# Minibinder substitutions against a Uri superfamily endonuclease

A lone glutamate stands out in an otherwise arginine-rich site on the target, a Uri superfamily endonuclease from Geothermobacter ehrlichii. The binder is an 80-residue minibinder that meets this site with a helix, several strands and a loop. All structures and binding changes here come from computation, and none is an experimental observation.

Target sequence: MTGMIDLPDDKGIYLLQLSVVHEETLGIGRLGTLWLSPGTCFYIGSARGPGGLRARIAHHLGSKATPHWHIDHLRGPCRITEIWFSTDGAADECLWAQAVASIGGTRIPLARFGASDCRCAAHLFWRRRPFAPSTFRRHLRRLGDSARGIRQTVPLRPGRA

Starting binder: DIFEVMDKVYDLLKKKTEGIENAFLAAYPFKDGDNYELLFRISYEDEDTGEDRDEWIVIRLNPNLKIESIESYDDEDDDE

A model of the two together, with the target as the first chain:
């Protein structure tokens, strides 16, 4: 089952898509309270440490670990459904956040979520229904990004037969 | 369990798309009141143009997880 291990060890940028099946209210430390309606969350991050994208995404998918990143607080009540990523050295985390913010229907449920090291309004977004990779690439291109080299994967599903 | 239904539908759709080279399939579950929605996206490259294509299927389920409807969805309608 190669889908679990097709993430590279290289450094890169990623976009997590998380299903919010039921309404949730979560405390995010001193950042405040995150209220989520049923829908999809989109979280943009970067993996610059040892083990690159594979190690960072494995951490986000792990259960029971002490939360380290803001997004780790969503791990219990939300399920990561899809991962988009790029190892392109020109890929920019804040530009990806700007692209998502420009897609109609997206909202910022908690200001500054995931944005402690930059000046973006947030790196977590919510939308009632997800948008397609072609929509995301189009918005990135409007911001001057080539939108090339963006790859997609899904985590292993519980209960697979 | 909604995830079990989602996985079964995912497997069926995966078989139906085997003829599309490099097709990628993703699934998203939501609760909608007492009901559920499952959105499935089929992503592939158009063989004639080389452009990315994305097609959505929306499956609505009642509280007993029985299918009530199957529809299409276009996320580009949000440009208004």
């Amino acid at each position: 089952m190669t889908g679990m291990i097709d993430l590279p060890d290289d450094k890169g940028i990623y976009l997590l898509q998380l299903s919010v099946v039921h309404e949730e209210t979560l405390g995010i430390g001193r950042l405040g309270t995150l209220w989520l309606s049923p829908g999809t969350c989109f979280y943009i991050g970067s993996a610059r440490g040892p083990g690159g994208l594979r190690a960072r995404i494995a951490h986000h998918l792990g259960s029971k670990a002490t939360p380290h990143w803001h997004i780790d607080h969503l791990r219990g009540p939300c399920r990561i459904t899809e991962i988009w990523f790029s190892t392109d050295g020109a890929a920019d985390e804040c530009l990806w956040a700007q692209a998502v913010a420009s897609i109609g229907g997206t909202r910022i449920p908690l200001a500054r979520f995931g944005a402690s090291d930059c000046r973006c309004a947030a790196h977590l977004f919510w939308r009632r229904r997800p948008f397609a990779p072609s929509t995301f690439r189009r918005h990135l291109r409007r911001l001057g990004d080539s939108a090339r080299g963006i790859r997609q994967t899904v985590p292993l599903r519980p209960g697979r037969a | 369990d909604i995830f079990e239904v989602m996985d079964k539908v995912y497997d069926l759709l995966k078989k139906k798309t085997e003829g599309i080279e490099n097709a990628f399939l993703a699934a998203y579950p939501f609760k909608d009141g007492d009901n559920y929605e499952l959105l499935f996206r089929i992503s592939y490259e158009d063989e004639d143009t080389g452009e990315d294509r994305d097609e959505w299927i929306v499956i609505r389920l009642n509280p007993n997880l029985k299918i009530e409807s199957i529809e299409s969805y276009d996320d580009e309608d949000d440009d208004e």

Each design modifies the incumbent, the best binder so far, and is compared with it. Substitutions are always in the binder, and the residues they contact are the target's.

## 1. F3R/E37F/S43T

Helix residue F3 rests on V21 and R79. In the second strand, E37 forms salt bridges with R128 and R129, and S43 grazes P133 and Q152. In silico, affinity declines sharply. R3 sits beside the like-charged R79, F37 finds no steady partner and T43 stays marginal. Added repulsion and lost charge pairing probably both contribute.

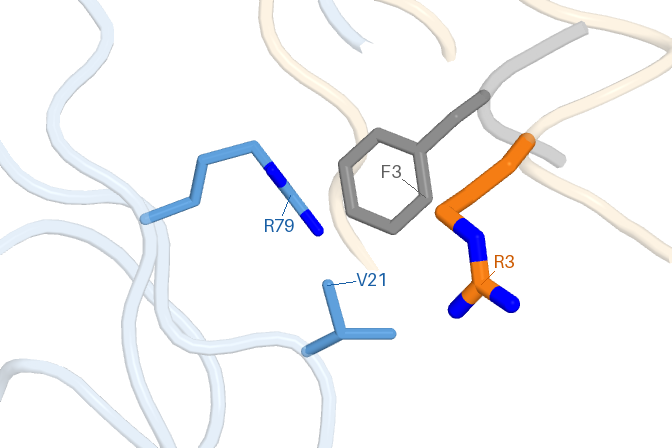
F3R near V21 and R79, with the old side chain gray, the new one orange and target residues blue. Here and below, any dashes link polar atoms that lie close in one sampled model; the description keeps to bonds found in a majority of the models.

## 2. Y28W/F30L/R60H

In the first strand, Y28 hydrogen-bonds to Q17 and E82, and F30 lies against G39, T40, R128 and P130. R60 is close to R129. The computed verdict is inconsequential, and the incumbent stays. W28 hydrogen-bonds to T81 instead, L30 keeps only G39, and H60 hardly reaches R129. Relieved repulsion and new backbone hydrogen bonds may offset the lost packing.

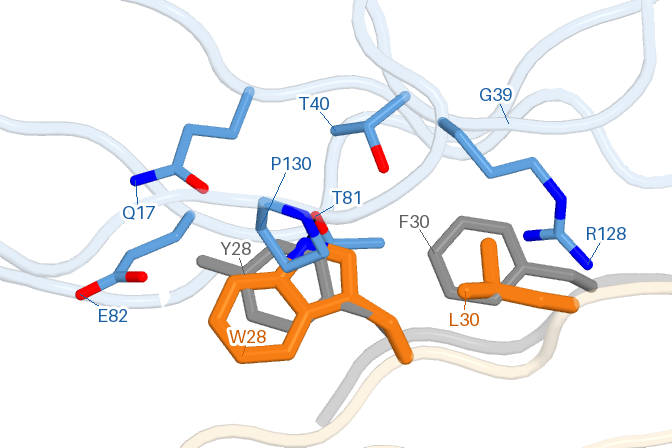
Y28W/F30L with Q17, G39, T40, T81, E82, R128 and P130.

## 3. L39Y/R41M/D75K

L39 packs against R129 and P130, while its strand neighbor R41 pairs with the target's glutamate, E82. Loop residue D75 hydrogen-bonds to T135 and the A132 backbone. Predicted affinity is greatly reduced. The binder cannot be placed reliably, so there are no new contacts to interpret. Losing the salt bridge and reversing the loop's charge are both plausible causes.

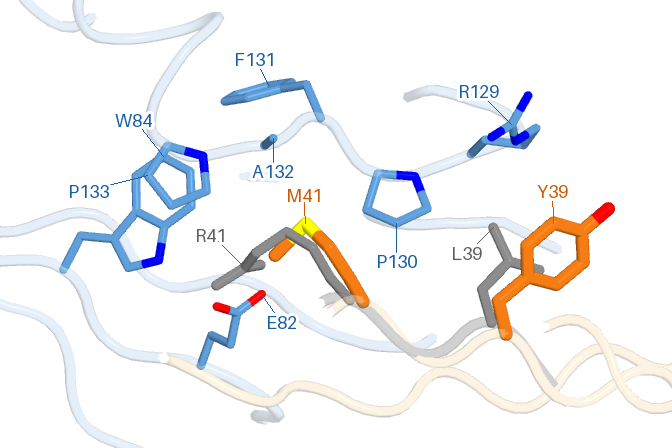
R41M/L39Y near E82, W84 and the stretch from R129 to P133.

## 4. M6T/L39R

M6 in the helix only brushes R79, and L39 covers R129 and P130. This pair has a neutral influence on modelled binding and is not kept. T6 makes no lasting contact. R39 retains the leucine's packing despite sharing R129's charge, perhaps because its long aliphatic stem serves the same purpose.

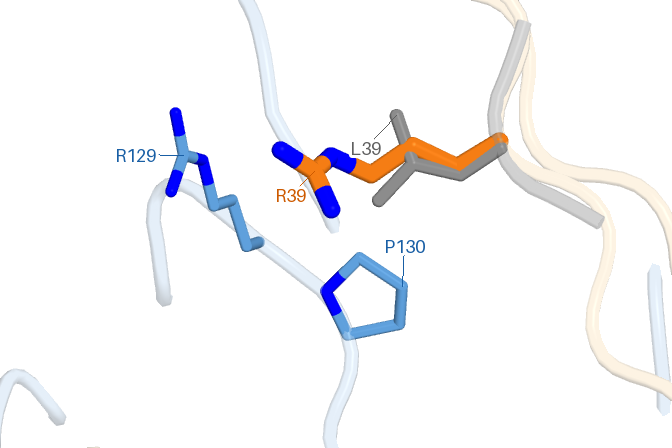
L39R beside R129 and P130.

## 5. F3M/F24M/R41P

F3 contacts V21 and R79, first-strand F24 lies across E82, Q152, T153 and V154, and R41 pairs with E82. Computed affinity falls far below the incumbent's. M3 loses V21, M24 loses E82, and P41 scarcely meets the target. Proline removes the salt bridge and, lacking a backbone NH, may also disturb the sheet.

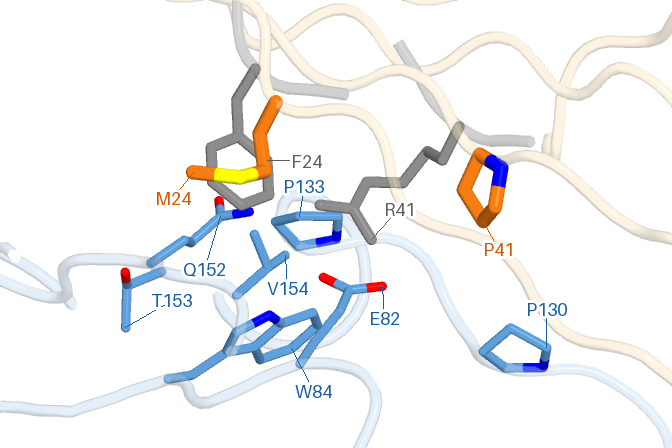
F24M/R41P with E82, W84, P130, P133 and Q152 to V154.

## 6. F30G/R41N

F30 packs around G39 and R128, and R41 lies over A132 and P133 as it reaches E82. The predicted effect is strongly detrimental. G30 has no steady contact, N41 is left skimming A132 and P133, and binder K31 loses its backbone hydrogen bond with V21. The shorter residues seem to weaken two parts of the interface at once.

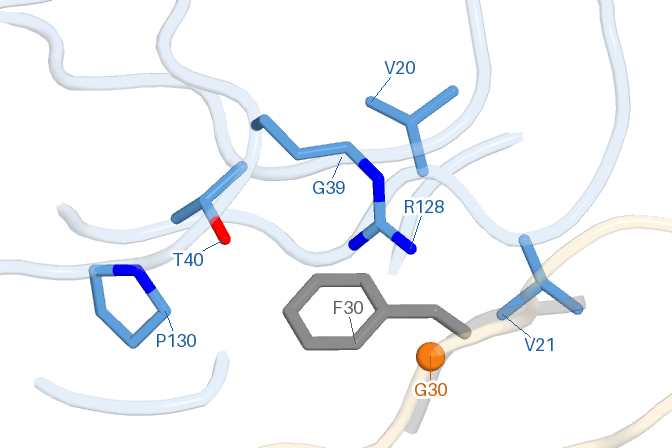
F30G with V20, V21, G39, T40, R128 and P130.

## 7. F3Y/D7Y/F30Y

On the helix, F3 touches V21 and R79, and D7 forms a salt bridge with R157. F30 sits against G39, T40, R128 and P130. Predicted affinity improves, and this design becomes the incumbent.

Y3 keeps the phenylalanine's contacts, Y7 trades the salt bridge for packing on R157 and P158, and Y30 gives up T40 and P130 but hydrogen-bonds to the R128 backbone. Tyrosine may suit this surface because its ring can lie along arginine while its hydroxyl meets polar groups. No single substitution can be credited.

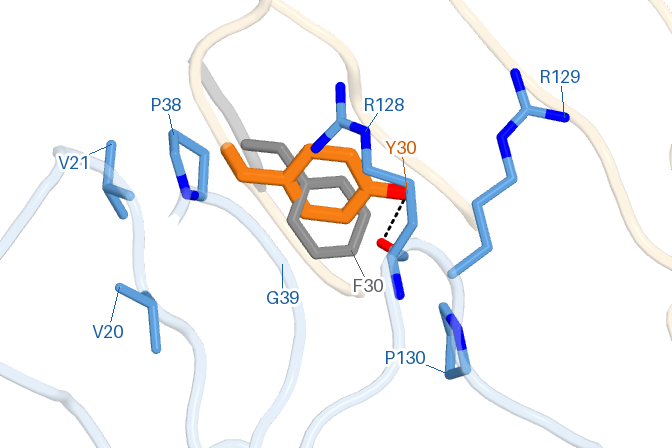
F30Y with V20, V21, P38, G39 and R128 to P130.

## 8. F24Y/Y28W/Y73F

F24 spans E82 and Q152 to V154, Y28 hydrogen-bonds to Q17 and E82, and loop residue Y73 hydrogen-bonds to R127 and the P130 backbone. The combination strongly disfavors binding in the model. Y24 gains hydrogen bonds to E82 and the T153 backbone, W28 bonds to T81 in place of E82, and F73 merely packs on R129. Since design 2 tolerates W28, the missing hydroxyl at 73 or the added one at 24 is more suspect.

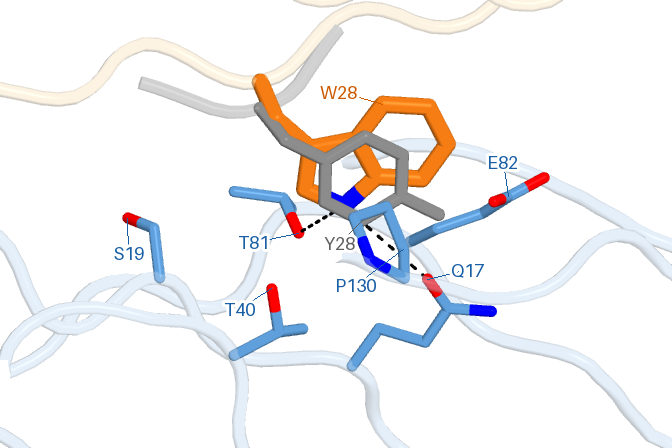
Y28W with Q17, S19, T40, T81, E82 and P130.

## 9. A26H/Y36T

A26 in the first strand lightly touches E82, and Y36 in the second has no regular target contact. In silico, affinity drops relative to the incumbent. H26 only grazes E82 and V154, and T36 stays uninvolved. Binder F24 loses its packing on E82 and Q152, suggesting that histidine crowds it.

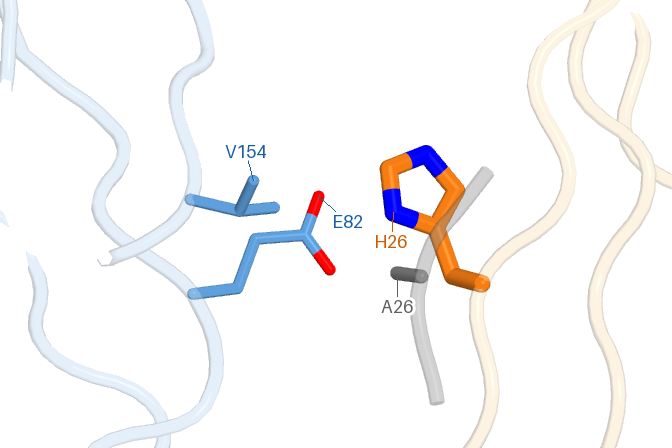
A26H beside E82 and V154.

## 10. F24M/E76P

F24 covers E82 and Q152 to V154, while loop residue E76 touches T135 and pairs with R138. The modelled verdict is detrimental. M24 keeps the same partners, but P76 makes no steady contact and binder Y73 loses its hold on R127, R129 and P130. A reshaped loop and the lost salt bridge offer a likely explanation.

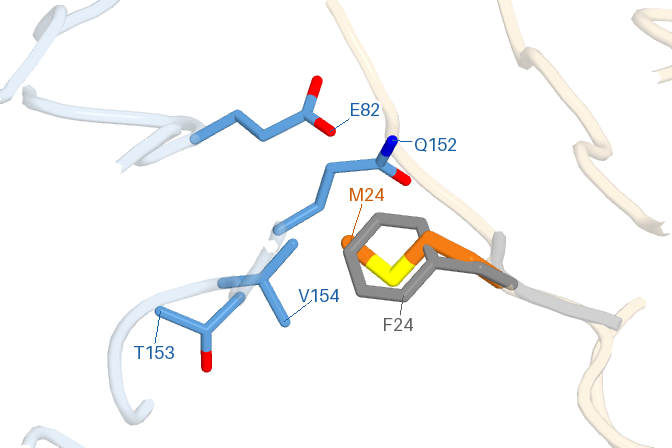
F24M with E82, Q152, T153 and V154.

## 11. I2V/R41K

I2, at the start of the helix, just reaches V21. R41 pairs with E82 and packs on A132 and P133. Expected affinity is much reduced. V2 has no stable contact, and K41 keeps the salt bridge but loses the packing. Given how little I2 touches, this suggests that arginine's broad, flat guanidinium matters as well as its charge.

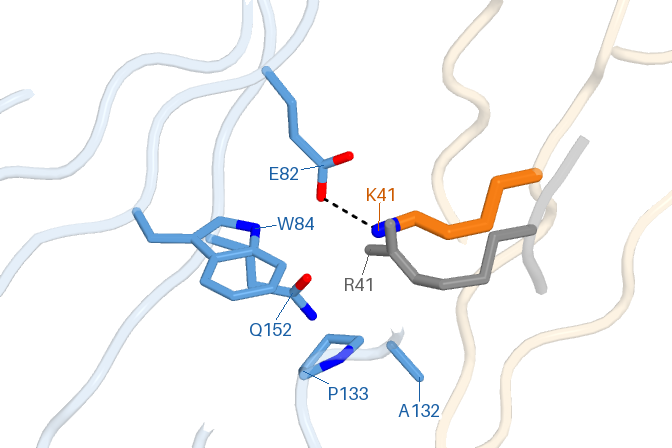
R41K with E82, W84, A132, P133 and Q152.

## 12. Y3K/Y28V/E37L

Y3 leans on V21 and R79, Y28 hydrogen-bonds to Q17 and E82, and E37 pairs with R128 and R129. These substitutions heavily disfavor predicted binding. K3 brings positive charge to R79, V28 packs on S19 and T40 without the hydrogen bonds, and L37 barely reaches R129. As in design 1, a poorer charge match is a likely factor.

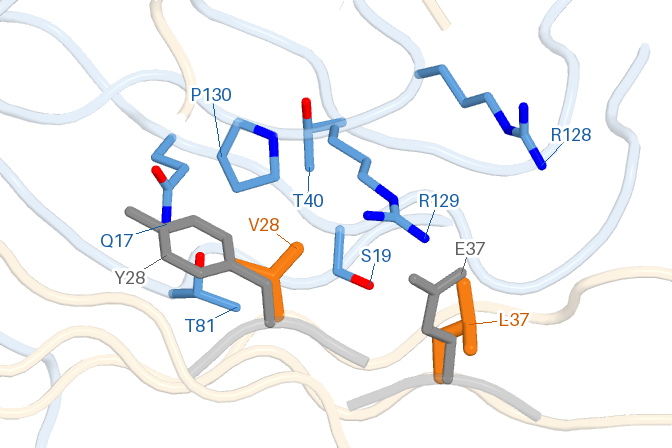
Y28V/E37L with Q17, S19, T40, T81 and R128 to P130.

## 13. Y28W/R41L

Y28 and R41 both engage E82, through a hydrogen bond and a salt bridge respectively. Modelled affinity declines steeply. No trustworthy binding arrangement emerges, so contacts cannot explain the result. W28 is tolerated in design 2, where R41 remains, which points toward the leucine or toward losing both polar partners of E82 together.

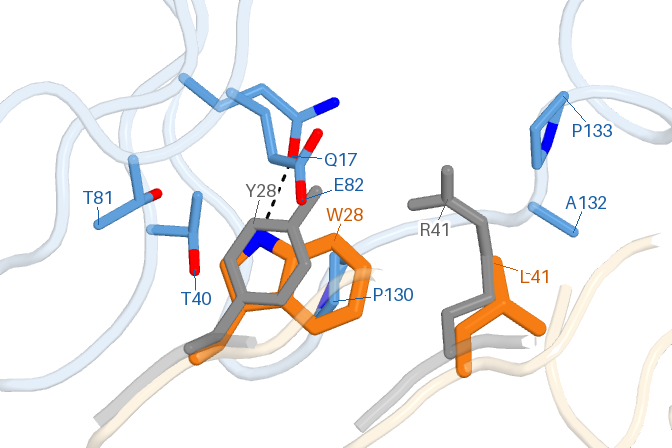
Y28W/R41L with Q17, T40, T81, E82, P130, A132 and P133.

## 14. Y3F/Y7D/D54N

Y3 packs on V21 and R79, and Y7 on R157 and P158. Third-strand D54 hydrogen-bonds to the side chain and backbone of S134. The computed effect is unfavorable. F3 keeps its contacts, D7 regains the R157 salt bridge but loses P158, and N54 loses the backbone bond. Aspartate may be the better acceptor here, though the helix reversions could also explain the decline.

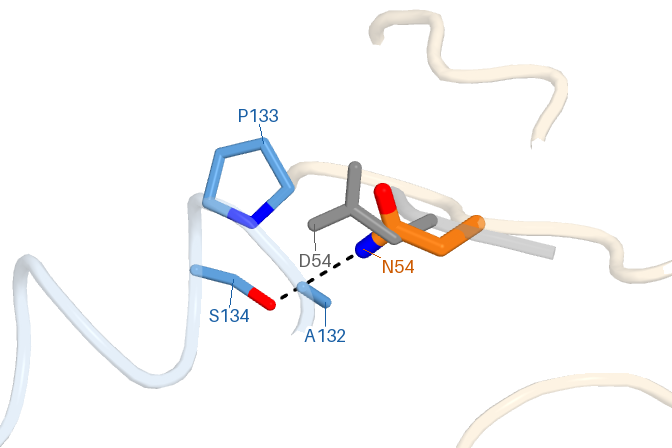
D54N beside A132, P133 and S134.

## 15. F24Y/A26H

F24 rests on E82 and Q152 to V154, with A26 at the edge of E82. Predicted affinity is reduced. H26 now packs on E82, while Y24 retains only a faint contact with V154. As in design 9, histidine appears to displace the neighboring ring.

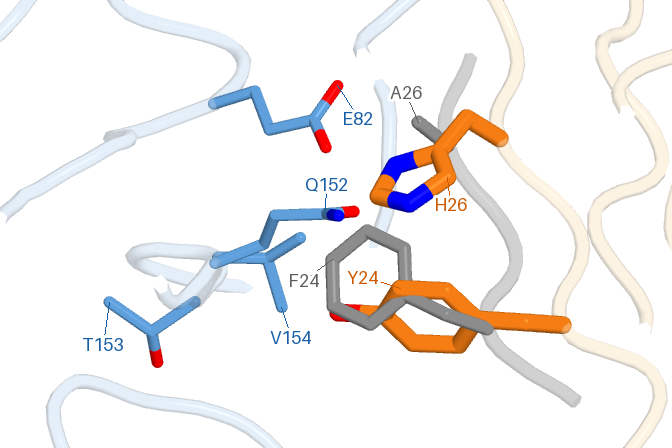
F24Y/A26H with E82, Q152, T153 and V154.

## 16. P29V/E68L

First-strand P29 packs on S19, and fourth-strand E68 has no steady target contact. The pair favors binding in the model and is carried forward. V29 forms a backbone hydrogen bond to S19, binder A26 settles on E82 and Y30 reaches P38, while L68 still lacks a partner. Valine suits strands and restores a backbone NH, which may improve pairing with the target, though an indirect contribution from L68 remains possible.

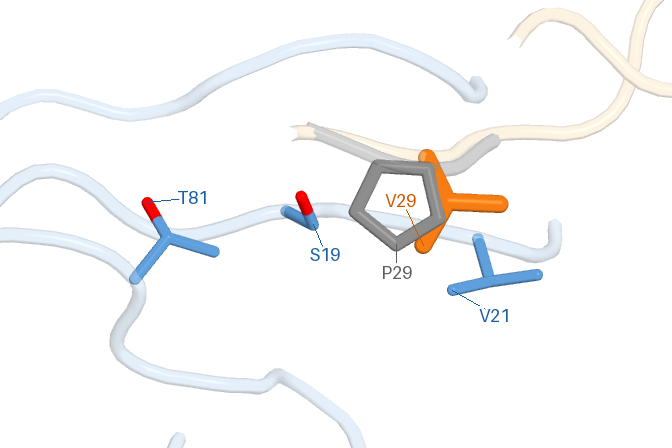
P29V with S19, V21 and T81.

## The resulting binder

Design 16 is the best overall, carrying F3Y/D7Y/P29V/F30Y/E68L. It is predicted to bind far better than the start, with a confidently modelled interface.

Final binder: DIYEVMYKVYDLLKKKTEGIENAFLAAYVYKDGDNYELLFRISYEDEDTGEDRDEWIVIRLNPNLKILSIESYDDEDDDE

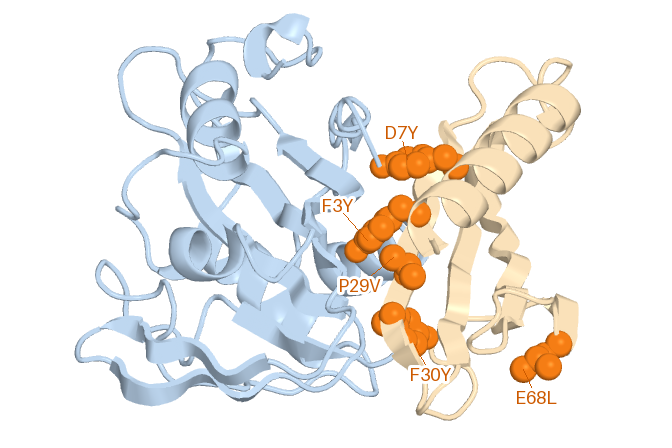
The final complex, with the target pale blue, the binder pale orange and side chains that differ from the start as orange spheres.

## What this target wants

The predictions favor arginine at binder position 41, pairing with target E82 and packing on A132 and P133. Every design replacing it fares far worse, though none changes it alone. Around E82, they favor phenylalanine at 24, a small residue at 26 and a large aromatic at 28. Binder V29 and K31 secure the strand through backbone bonds to target S19 and V21.

The target's arginines are best met by tyrosines and acids. In the binder, these are Y3, Y7, Y30 and Y73, together with D11, D32, E37 and D52. Binder D54 and D75 hydrogen-bond around target A132 to T135, while W56 and a long side chain at 39 cover target P130.

The predictions argue against positive charge at 3, hydrophobic residues at 37, histidine at 26, glycine at 30 and proline at 41 or 76. Each warning rests on combined substitutions, so individual effects remain inferences.